Side-chain replacements in a nanobody against a cupin barrel protein

A protein surface that mixes charged groups, aromatic rings and exposed loop backbone poses a chemical problem: a binder must cover the nonpolar parts while compensating each polar group for the water it loses. The target here, a Cupin 2 conserved barrel domain-containing protein, presented such a surface to a nanobody. All structures and binding outcomes were computed predictions, and experiments might show otherwise.

Target sequence: MKKYSLQKMTRGWFIGDFSPACLKTKAAEAGVKLYKKGDYEEAHFHKVATEVTAIISGKAKVNGRRYGAGDILVIEPGECADFLALEDVRTVVIKIPGAPNDKFIKEGPGNAEHCNPHGGKRKPLPRRRL

Starting nanobody: EVQLAESGGGLVEPGGSLRLSCAASGRTFSIYDMGWGRQAPGKQRELVATINRRGYPNYVDSVKGRFTISRDNAKNTVYLQMNSLKPEDTAVYYCNAARGGSSPTDSNSWGQGTQVTVSS

Backbone model:
């Protein structure tokens, strides 16, 4: 059994195809995110990865809707999401697969403003292999 | 998106010091985790120092104790103080900006780079 420290990881990411990592793999990326009240992540999407974000503590607004501790958000490829910390927030985030250069911010006239302006209702999932 | 301009590189003797600066523009600086990467000839670019939105730094082992990263949110600037420089520190140094919480494989903003050369 090997011990690692979250504080030594790049932005809290501890599994993935990067260094340092506790487990180097392309199959997934995993991290712990720490937010201060008022921290904001601009609307973005992934083309390949599904992102799963579990809120461990605190409250957040995502696509205009409020979420709190115990909530788990599944964000499909192509689905835009922002993130506003309404208080100090801790999350666990998993992305499957671990796709490089897969995070995009909507650009161009009007594109960013249309990215999940209505609270980001999840599309009905096609049957997906997990 | 965010635009980054590095300065402060140069030629220095082993054991010497340099201070790199990176000015950020185009987006709100305070939402970014900042960093310095370097790329030696024939090698991949590596992040050597990072500083998150709250000012907490992190370093790779090869520079720990010799390099200090800092940020000034009022001036939209990040610094790298490099002390006790060694020939193996010779590289192009790039300023890096990542959206807070982005994975290391996500798209990042990089500057044009500034050359640091450590030779006798």
């Amino acid at each position: 059994m090997k011990k690692y420290s979250l504080q030594k990881m790049t932005r809290g990411w501890f599994i993935g195809d990067f260094s340092p990592a506790c487990l180097k793999t392309k199959a997934a990326e995993a991290g712990v995110k720490l937010y201060k009240k008022g921290d904001y992540e601009e609307a973005h999407f992934h083309k390949v990865a599904t992102e799963v974000t579990a809120i461990i503590s605190g409250k957040a607004k995502v696509n205009g809707r409020r979420y709190g501790a115990g909530d788990i958000l599944v964000i499909e490829p192509g689905e835009c999401a922002d993130f506003l910390a309404l208080e100090d927030v801790r999350t666990v985030v998993i992305k499957i697969p671990g796709a490089p250069n897969d995070k995009f911010i909507k650009e161009g006239p009007g594109n960013a403003e249309h990215c999940n302006p209505h609270g980001g209702k999840r599309k009905p999932l096609p049957r997906r292999r997990l | 998106e965010v635009q980054l301009a590095e300065s402060g590189g140069g030629l220095v003797e082993p054991g010497g010091s340099l201070r790199l600066s990176c000015a950020a523009s185009g987006r709100t600086f305070s939402i970014y985790d900042m960093g310095w990467g370097r790329q030696a000839p024939g090698k991949q670019r590596e992040l050597v120092a990072t500083i998150n939105r709250r000012g907490y730094p992190n370093y790779v082992d090869s520079v720990k104790g010799r390099f200090t990263i800092s940020r000034d949110n009022a001036k939209n600037t990040v610094y790298l103080q490099m002390n006790s420089l060694k020939p193996e520190d010779t590289a192009v140094y790039y300023c890096n900006a990542a959206r807070g919480g982005s994975s290391p494989t996500d798209s990042n903003s990089w500057g044009q780079g500034t050359q640091v050369t450590v030779s006798s």

Residues were numbered sequentially along each chain, without an antibody numbering scheme. Each variant was made from the running best, initially the starting nanobody.

1. With isoleucine 31 changed to phenylalanine in CDR1, the binder was predicted to rank alongside the running best. Ile31 had no lasting contact, whereas Phe31 lay against target Glu42, and binder Ser107 gained hydrogen bonds to target Asn101. These additions brought no evident advantage, and Ile31 was retained.

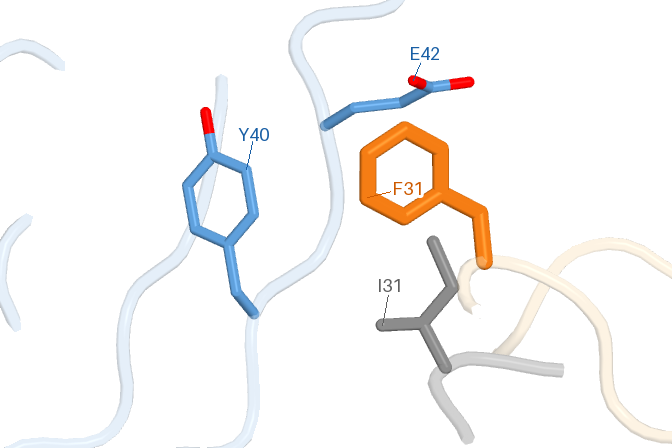
Isoleucine 31 (gray) to phenylalanine (orange), with target Tyr40 and Glu42 (blue). Dashes in these pictures mark polar contacts in a single prediction; a bond that most other predictions lack is treated as absent in the text.

2. Changing aspartate 106 to isoleucine in CDR3 produced looser predicted binding than the running best. Asp106 had formed a salt bridge with target Lys95 and rested against Lys103, although it lay near the target's like-charged Glu29. The variant could not be placed reliably, suggesting that this polar site tolerated a hydrocarbon side chain poorly. Asp106 stayed.

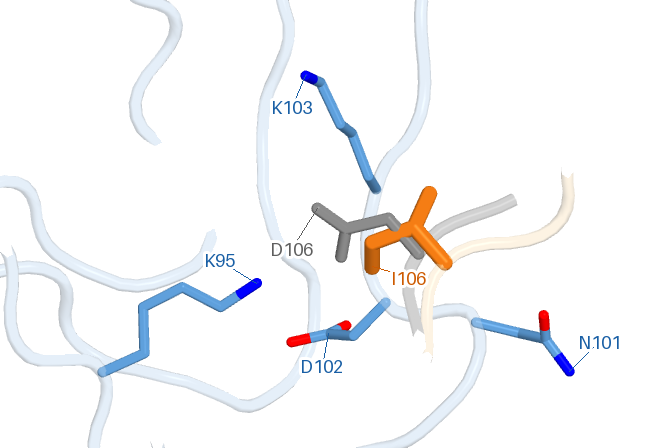
Aspartate 106 to isoleucine, with target Lys95, Asn101, Asp102 and Lys103.

3. The variant combining threonine 105 to aspartate and aspartate 106 to phenylalanine was predicted to engage the target less strongly than the running best did. In CDR3, Thr105 had hydrogen-bonded to target Glu29 and the Asn101 backbone and touched Phe18 and Pro100. No dependable binding geometry emerged. A carboxylate beside Glu29 or a ring among polar groups could have been responsible, and neither replacement was kept.

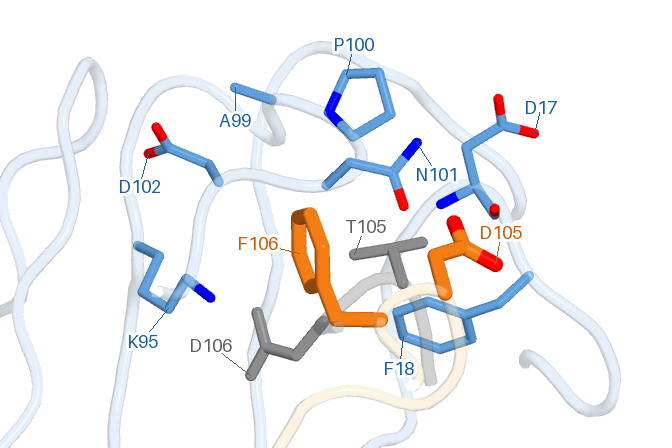
Threonine 105 to aspartate and aspartate 106 to phenylalanine, with target residues including Phe18, Lys95, Pro100 and Asn101.

4. The variant carrying alanine 98 to aspartate and aspartate 106 to asparagine, both in CDR3, behaved as an improved binder in the model. Ala98 had only grazed target Arg11, whereas Asp98 lay against it and formed a salt bridge. Asn106 gave up the salt bridge to target Lys95 but hydrogen-bonded to Glu29 and to the target backbone at Ala99, Asn101, Asp102 and Lys103. An amide can donate hydrogen bonds where a carboxylate cannot, which probably suited this loop. Both replacements entered the running best, although this variant could not separate their effects.

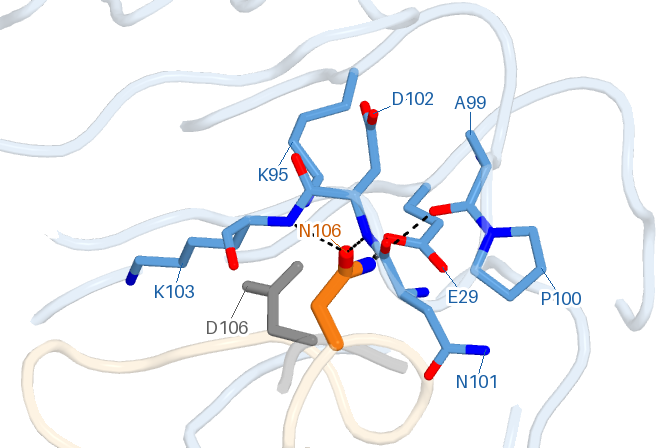
Aspartate 106 to asparagine, with target Glu29, Lys95 and Ala99 through Lys103.

5. Calculations indicated that arginine 99 to proline with glycine 100 to isoleucine, in CDR3, strongly disfavored complex formation. Arg99's salt bridge to target Glu42 disappeared, and Pro99 merely brushed target Lys103. Ile100 met target Glu41 and kept glycine's backbone hydrogen bond to Lys103, but lost the one to Lys33. Lost charge pairing or a constrained loop might have explained the decline, and the pair was discarded.

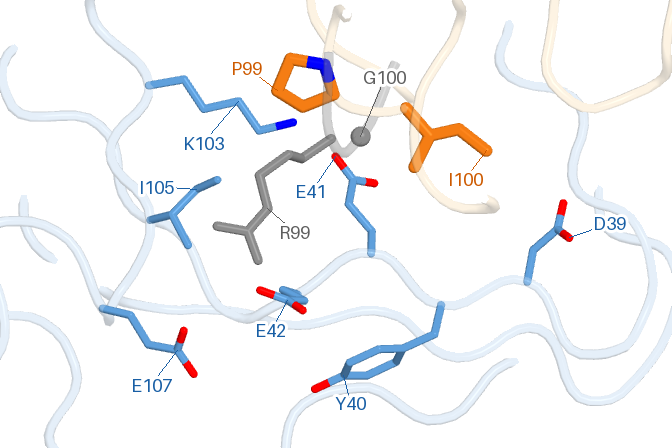
Arginine 99 to proline and glycine 100 to isoleucine, with target residues including Glu41, Glu42 and Lys103.

6. With aspartate 98 returned to alanine, the binder was predicted to rank below the running best. Alanine still touched target Arg11 but could not form the salt bridge. This reversal isolated position 98 and indicated that its carboxylate had contributed in variant 4, so Asp98 remained.

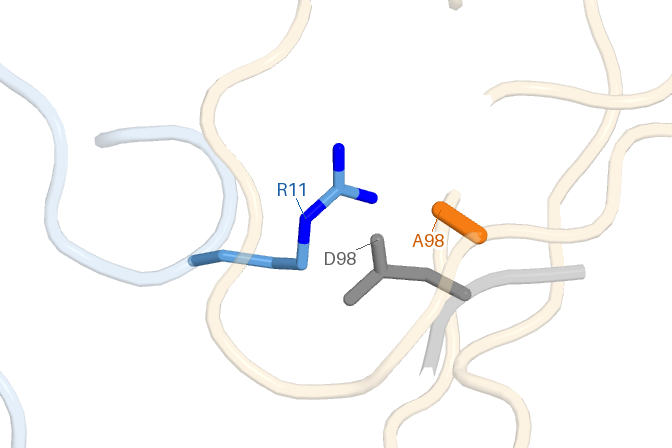
Aspartate 98 to alanine, with target Arg11.

7. Changing proline 104 to glutamine in CDR3 produced much looser predicted binding. The proline had nestled against target Thr10, Trp13 and Phe18, and the variant had no reliable placement. A flexible, polar side chain was presumably a poor substitute for a rigid ring on this largely aromatic patch. Pro104 was kept.

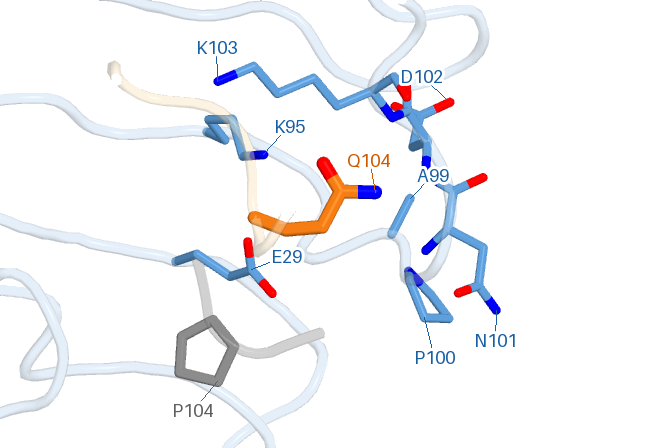
Proline 104 to glutamine, with the variant laid onto the earlier design's pose beside target Glu29, Lys95 and Ala99 through Lys103.

8. The serine 107 to proline variant, in CDR3, was predicted to engage the target more strongly than the running best did. Serine's hydrogen bond to target Arg11 gave way to a glancing contact, and the binder shifted. The backbone of binder Met34 now hydrogen-bonded to Arg11, binder Asn52 bonded to the backbone of target Gln7, and binder Tyr56 lay against target Lys8. Binder Asp98 and Arg99 lost their salt bridges to target Arg11 and Glu42, and binder Arg54 left target Lys36. Proline may have acted indirectly by shaping the loop, and it was carried forward.

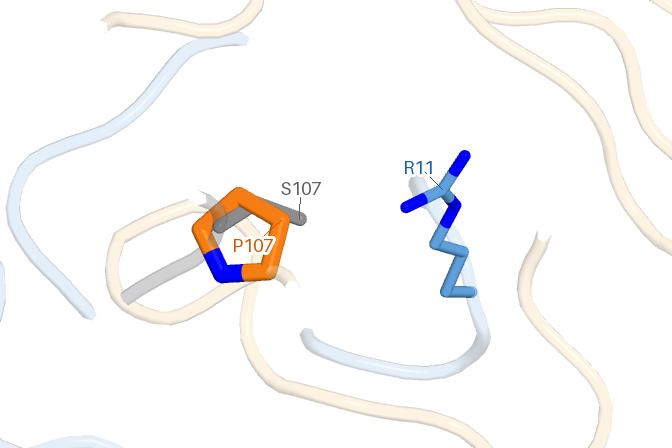
Serine 107 to proline, with target Arg11.

9. The arginine 54 to histidine variant, in CDR2, behaved as a severely compromised binder in the model. Arg54 no longer had a steady partner, whereas His54 touched target Lys36. However, the recently acquired contacts of binder Met34, Asn52 and Tyr56 disappeared. These losses may have outweighed the local gain, though their cause was unclear. Arg54 stayed.

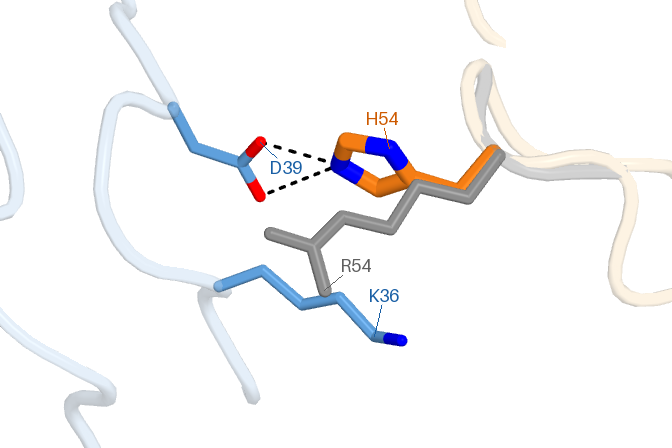
Arginine 54 to histidine, with the old binder laid onto the new pose beside target Lys36 and Asp39.

10. Calculations indicated that returning asparagine 106 to aspartate strongly disfavored complex formation. The salt bridge to target Lys95 reappeared, but the hydrogen bonds to the target backbone at Ala99 and Asn101 through Lys103 vanished. The binder moved, losing contacts made by its Met34, Thr50 and Asn52. A neutral amide that could bond to backbone apparently mattered more here than an ion pair, and Asn106 was retained.

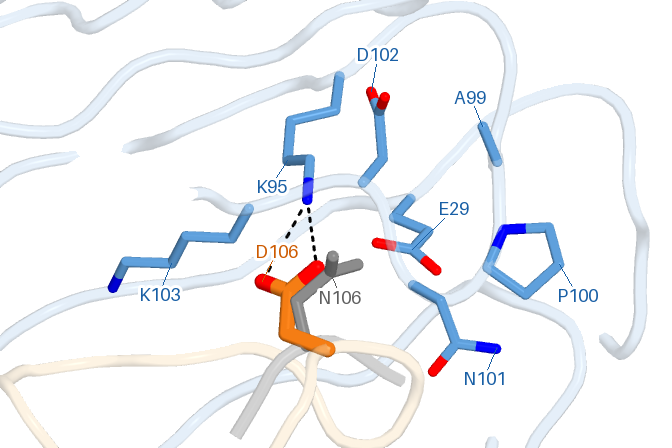
Asparagine 106 to aspartate, with target Glu29, Lys95 and Ala99 through Lys103.

11. With threonine 50 changed to asparagine in CDR2 and arginine 99 to isoleucine in CDR3, the binder was predicted to rank far below the running best. Asn50 touched target Thr10 as threonine had. Arg99 had formed a salt bridge with target Asp39 and bonded to the Tyr40 backbone, whereas Ile99 scarcely reached Tyr40. Binder Met34, Asn52 and Tyr56 also lost contacts, although bonds from CDR3 to target Arg11 returned. Removing arginine seemed the likelier cause but was not tested alone. Neither replacement was kept.

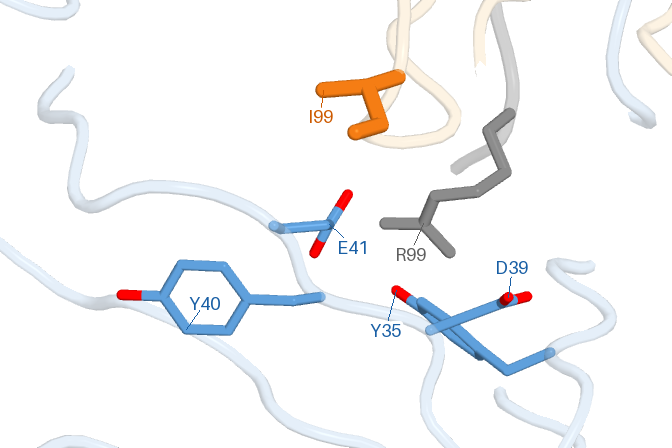
Arginine 99 to isoleucine, with target Tyr35, Asp39, Tyr40 and Glu41.

12. Changing serine 103 to proline in CDR3 produced much looser predicted binding. Proline still lay against target Trp13 and gained a backbone hydrogen bond to Arg11, but it pressed on target Glu29 without serine's hydrogen bond. The binder shifted, and its Met34, Asn52 and Tyr56 lost contacts. Covering a carboxylate while removing its hydroxyl partner was probably costly, and Ser103 remained.

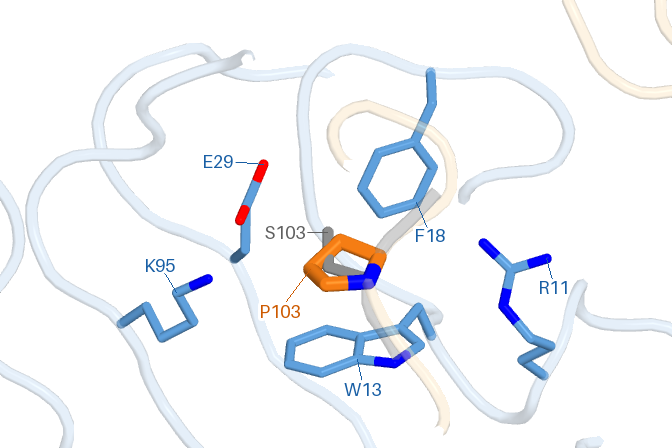
Serine 103 to proline, with target Arg11, Trp13, Phe18, Glu29 and Lys95.

13. The glycine 100 to isoleucine variant was predicted to engage the target more strongly than the running best did. Glycine had only skimmed target Lys33, Tyr35 and Glu41, whereas isoleucine settled against Glu41, plausibly filling unused space. Ile100 joined the running best. This result cast suspicion on Pro99 in variant 5, although the surrounding design had since changed.

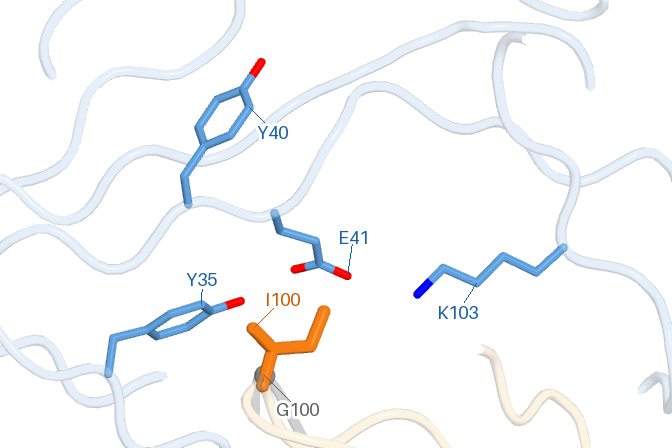
Glycine 100 to isoleucine, with target Tyr35, Tyr40, Glu41 and Lys103.

14. The threonine 105 to serine variant behaved in the model as a binder equivalent to the running best. Serine preserved the hydrogen bond to target Glu29, the contact with Pro100 and the backbone pairing with Asn101. Threonine's methyl group therefore appeared dispensable, but with nothing gained, Thr105 stayed.

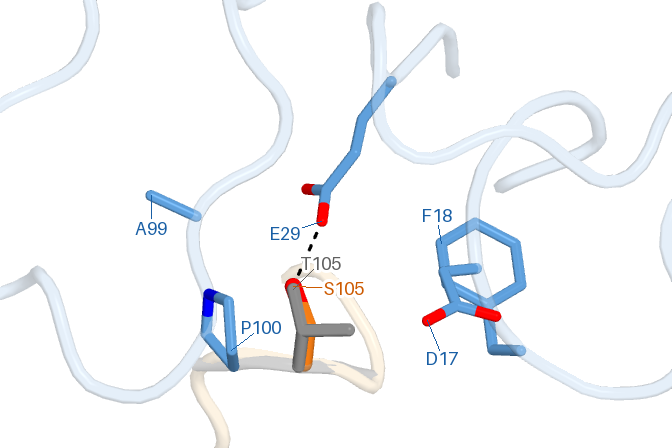
Threonine 105 to serine, with target Asp17, Phe18, Glu29, Ala99 and Pro100.

15. Calculations indicated that asparagine 96 to threonine, at the base of CDR3, disfavored complex formation. Asn96 had hydrogen-bonded to target Arg11, whereas threonine, perhaps too short, found no steady partner. The binder shifted, gaining contacts through its Asp33 and Leu47 but losing others through Met34, Gln44 and Thr50. Asn96 was retained.

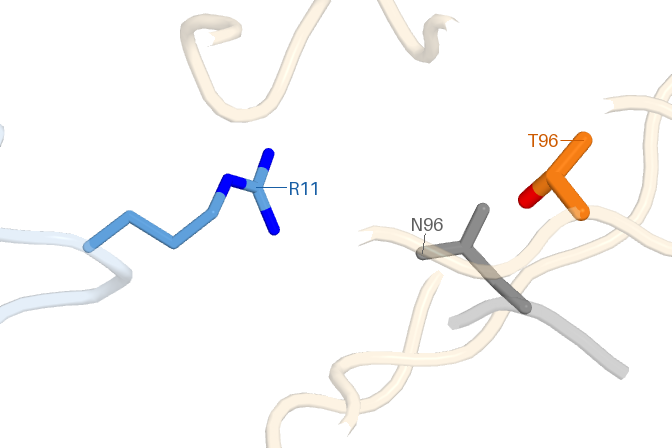
Asparagine 96 to threonine, with target Arg11.

The best design overall was variant 13, which carried alanine 98 to aspartate, glycine 100 to isoleucine, aspartate 106 to asparagine and serine 107 to proline. It was predicted to bind far better than the starting nanobody, with a confidently modelled interface.

Final nanobody: EVQLAESGGGLVEPGGSLRLSCAASGRTFSIYDMGWGRQAPGKQRELVATINRRGYPNYVDSVKGRFTISRDNAKNTVYLQMNSLKPEDTAVYYCNADRIGSSPTNPNSWGQGTQVTVSS

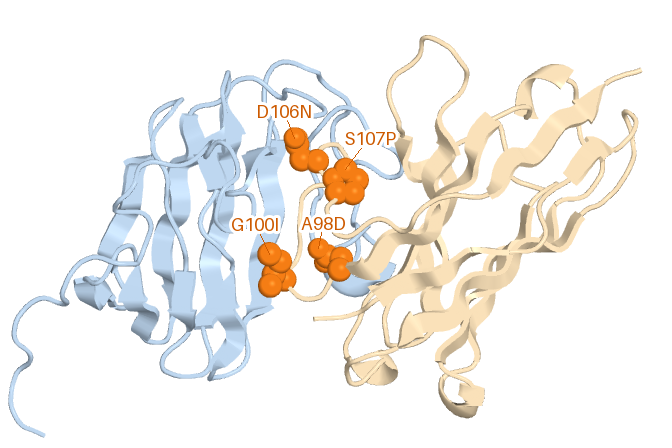
The final complex, with the target in pale blue, the binder in pale orange and side chains that differ from the start as orange spheres.

The predictions favored an interface carried mainly by CDR3. Binder Pro104 supplied a compact ring against target Trp13 and Phe18, flanked by small hydroxyl side chains that bonded to target Glu29: serine at 103, and threonine or serine at 105. Position 106 favored a neutral amide facing the target's backbone, position 100 isoleucine against target Glu41, and position 107 proline, possibly for loop shape. Binder Asn96 and Asp98 gave target Arg11 polar neighbors, while binder Arg99 paired with target Asp39. Outside CDR3, the binder's Met34, Gln44, Thr50, Tyr56 and Asn58 completed the interface.

The predictions argued against aspartate or hydrophobic side chains at binder position 106, glutamine at 104, proline at 103, alanine at 98, threonine at 96 and histidine at 54. On the weaker evidence of paired replacements, they also disfavored an acid at 105 and the loss of Arg99.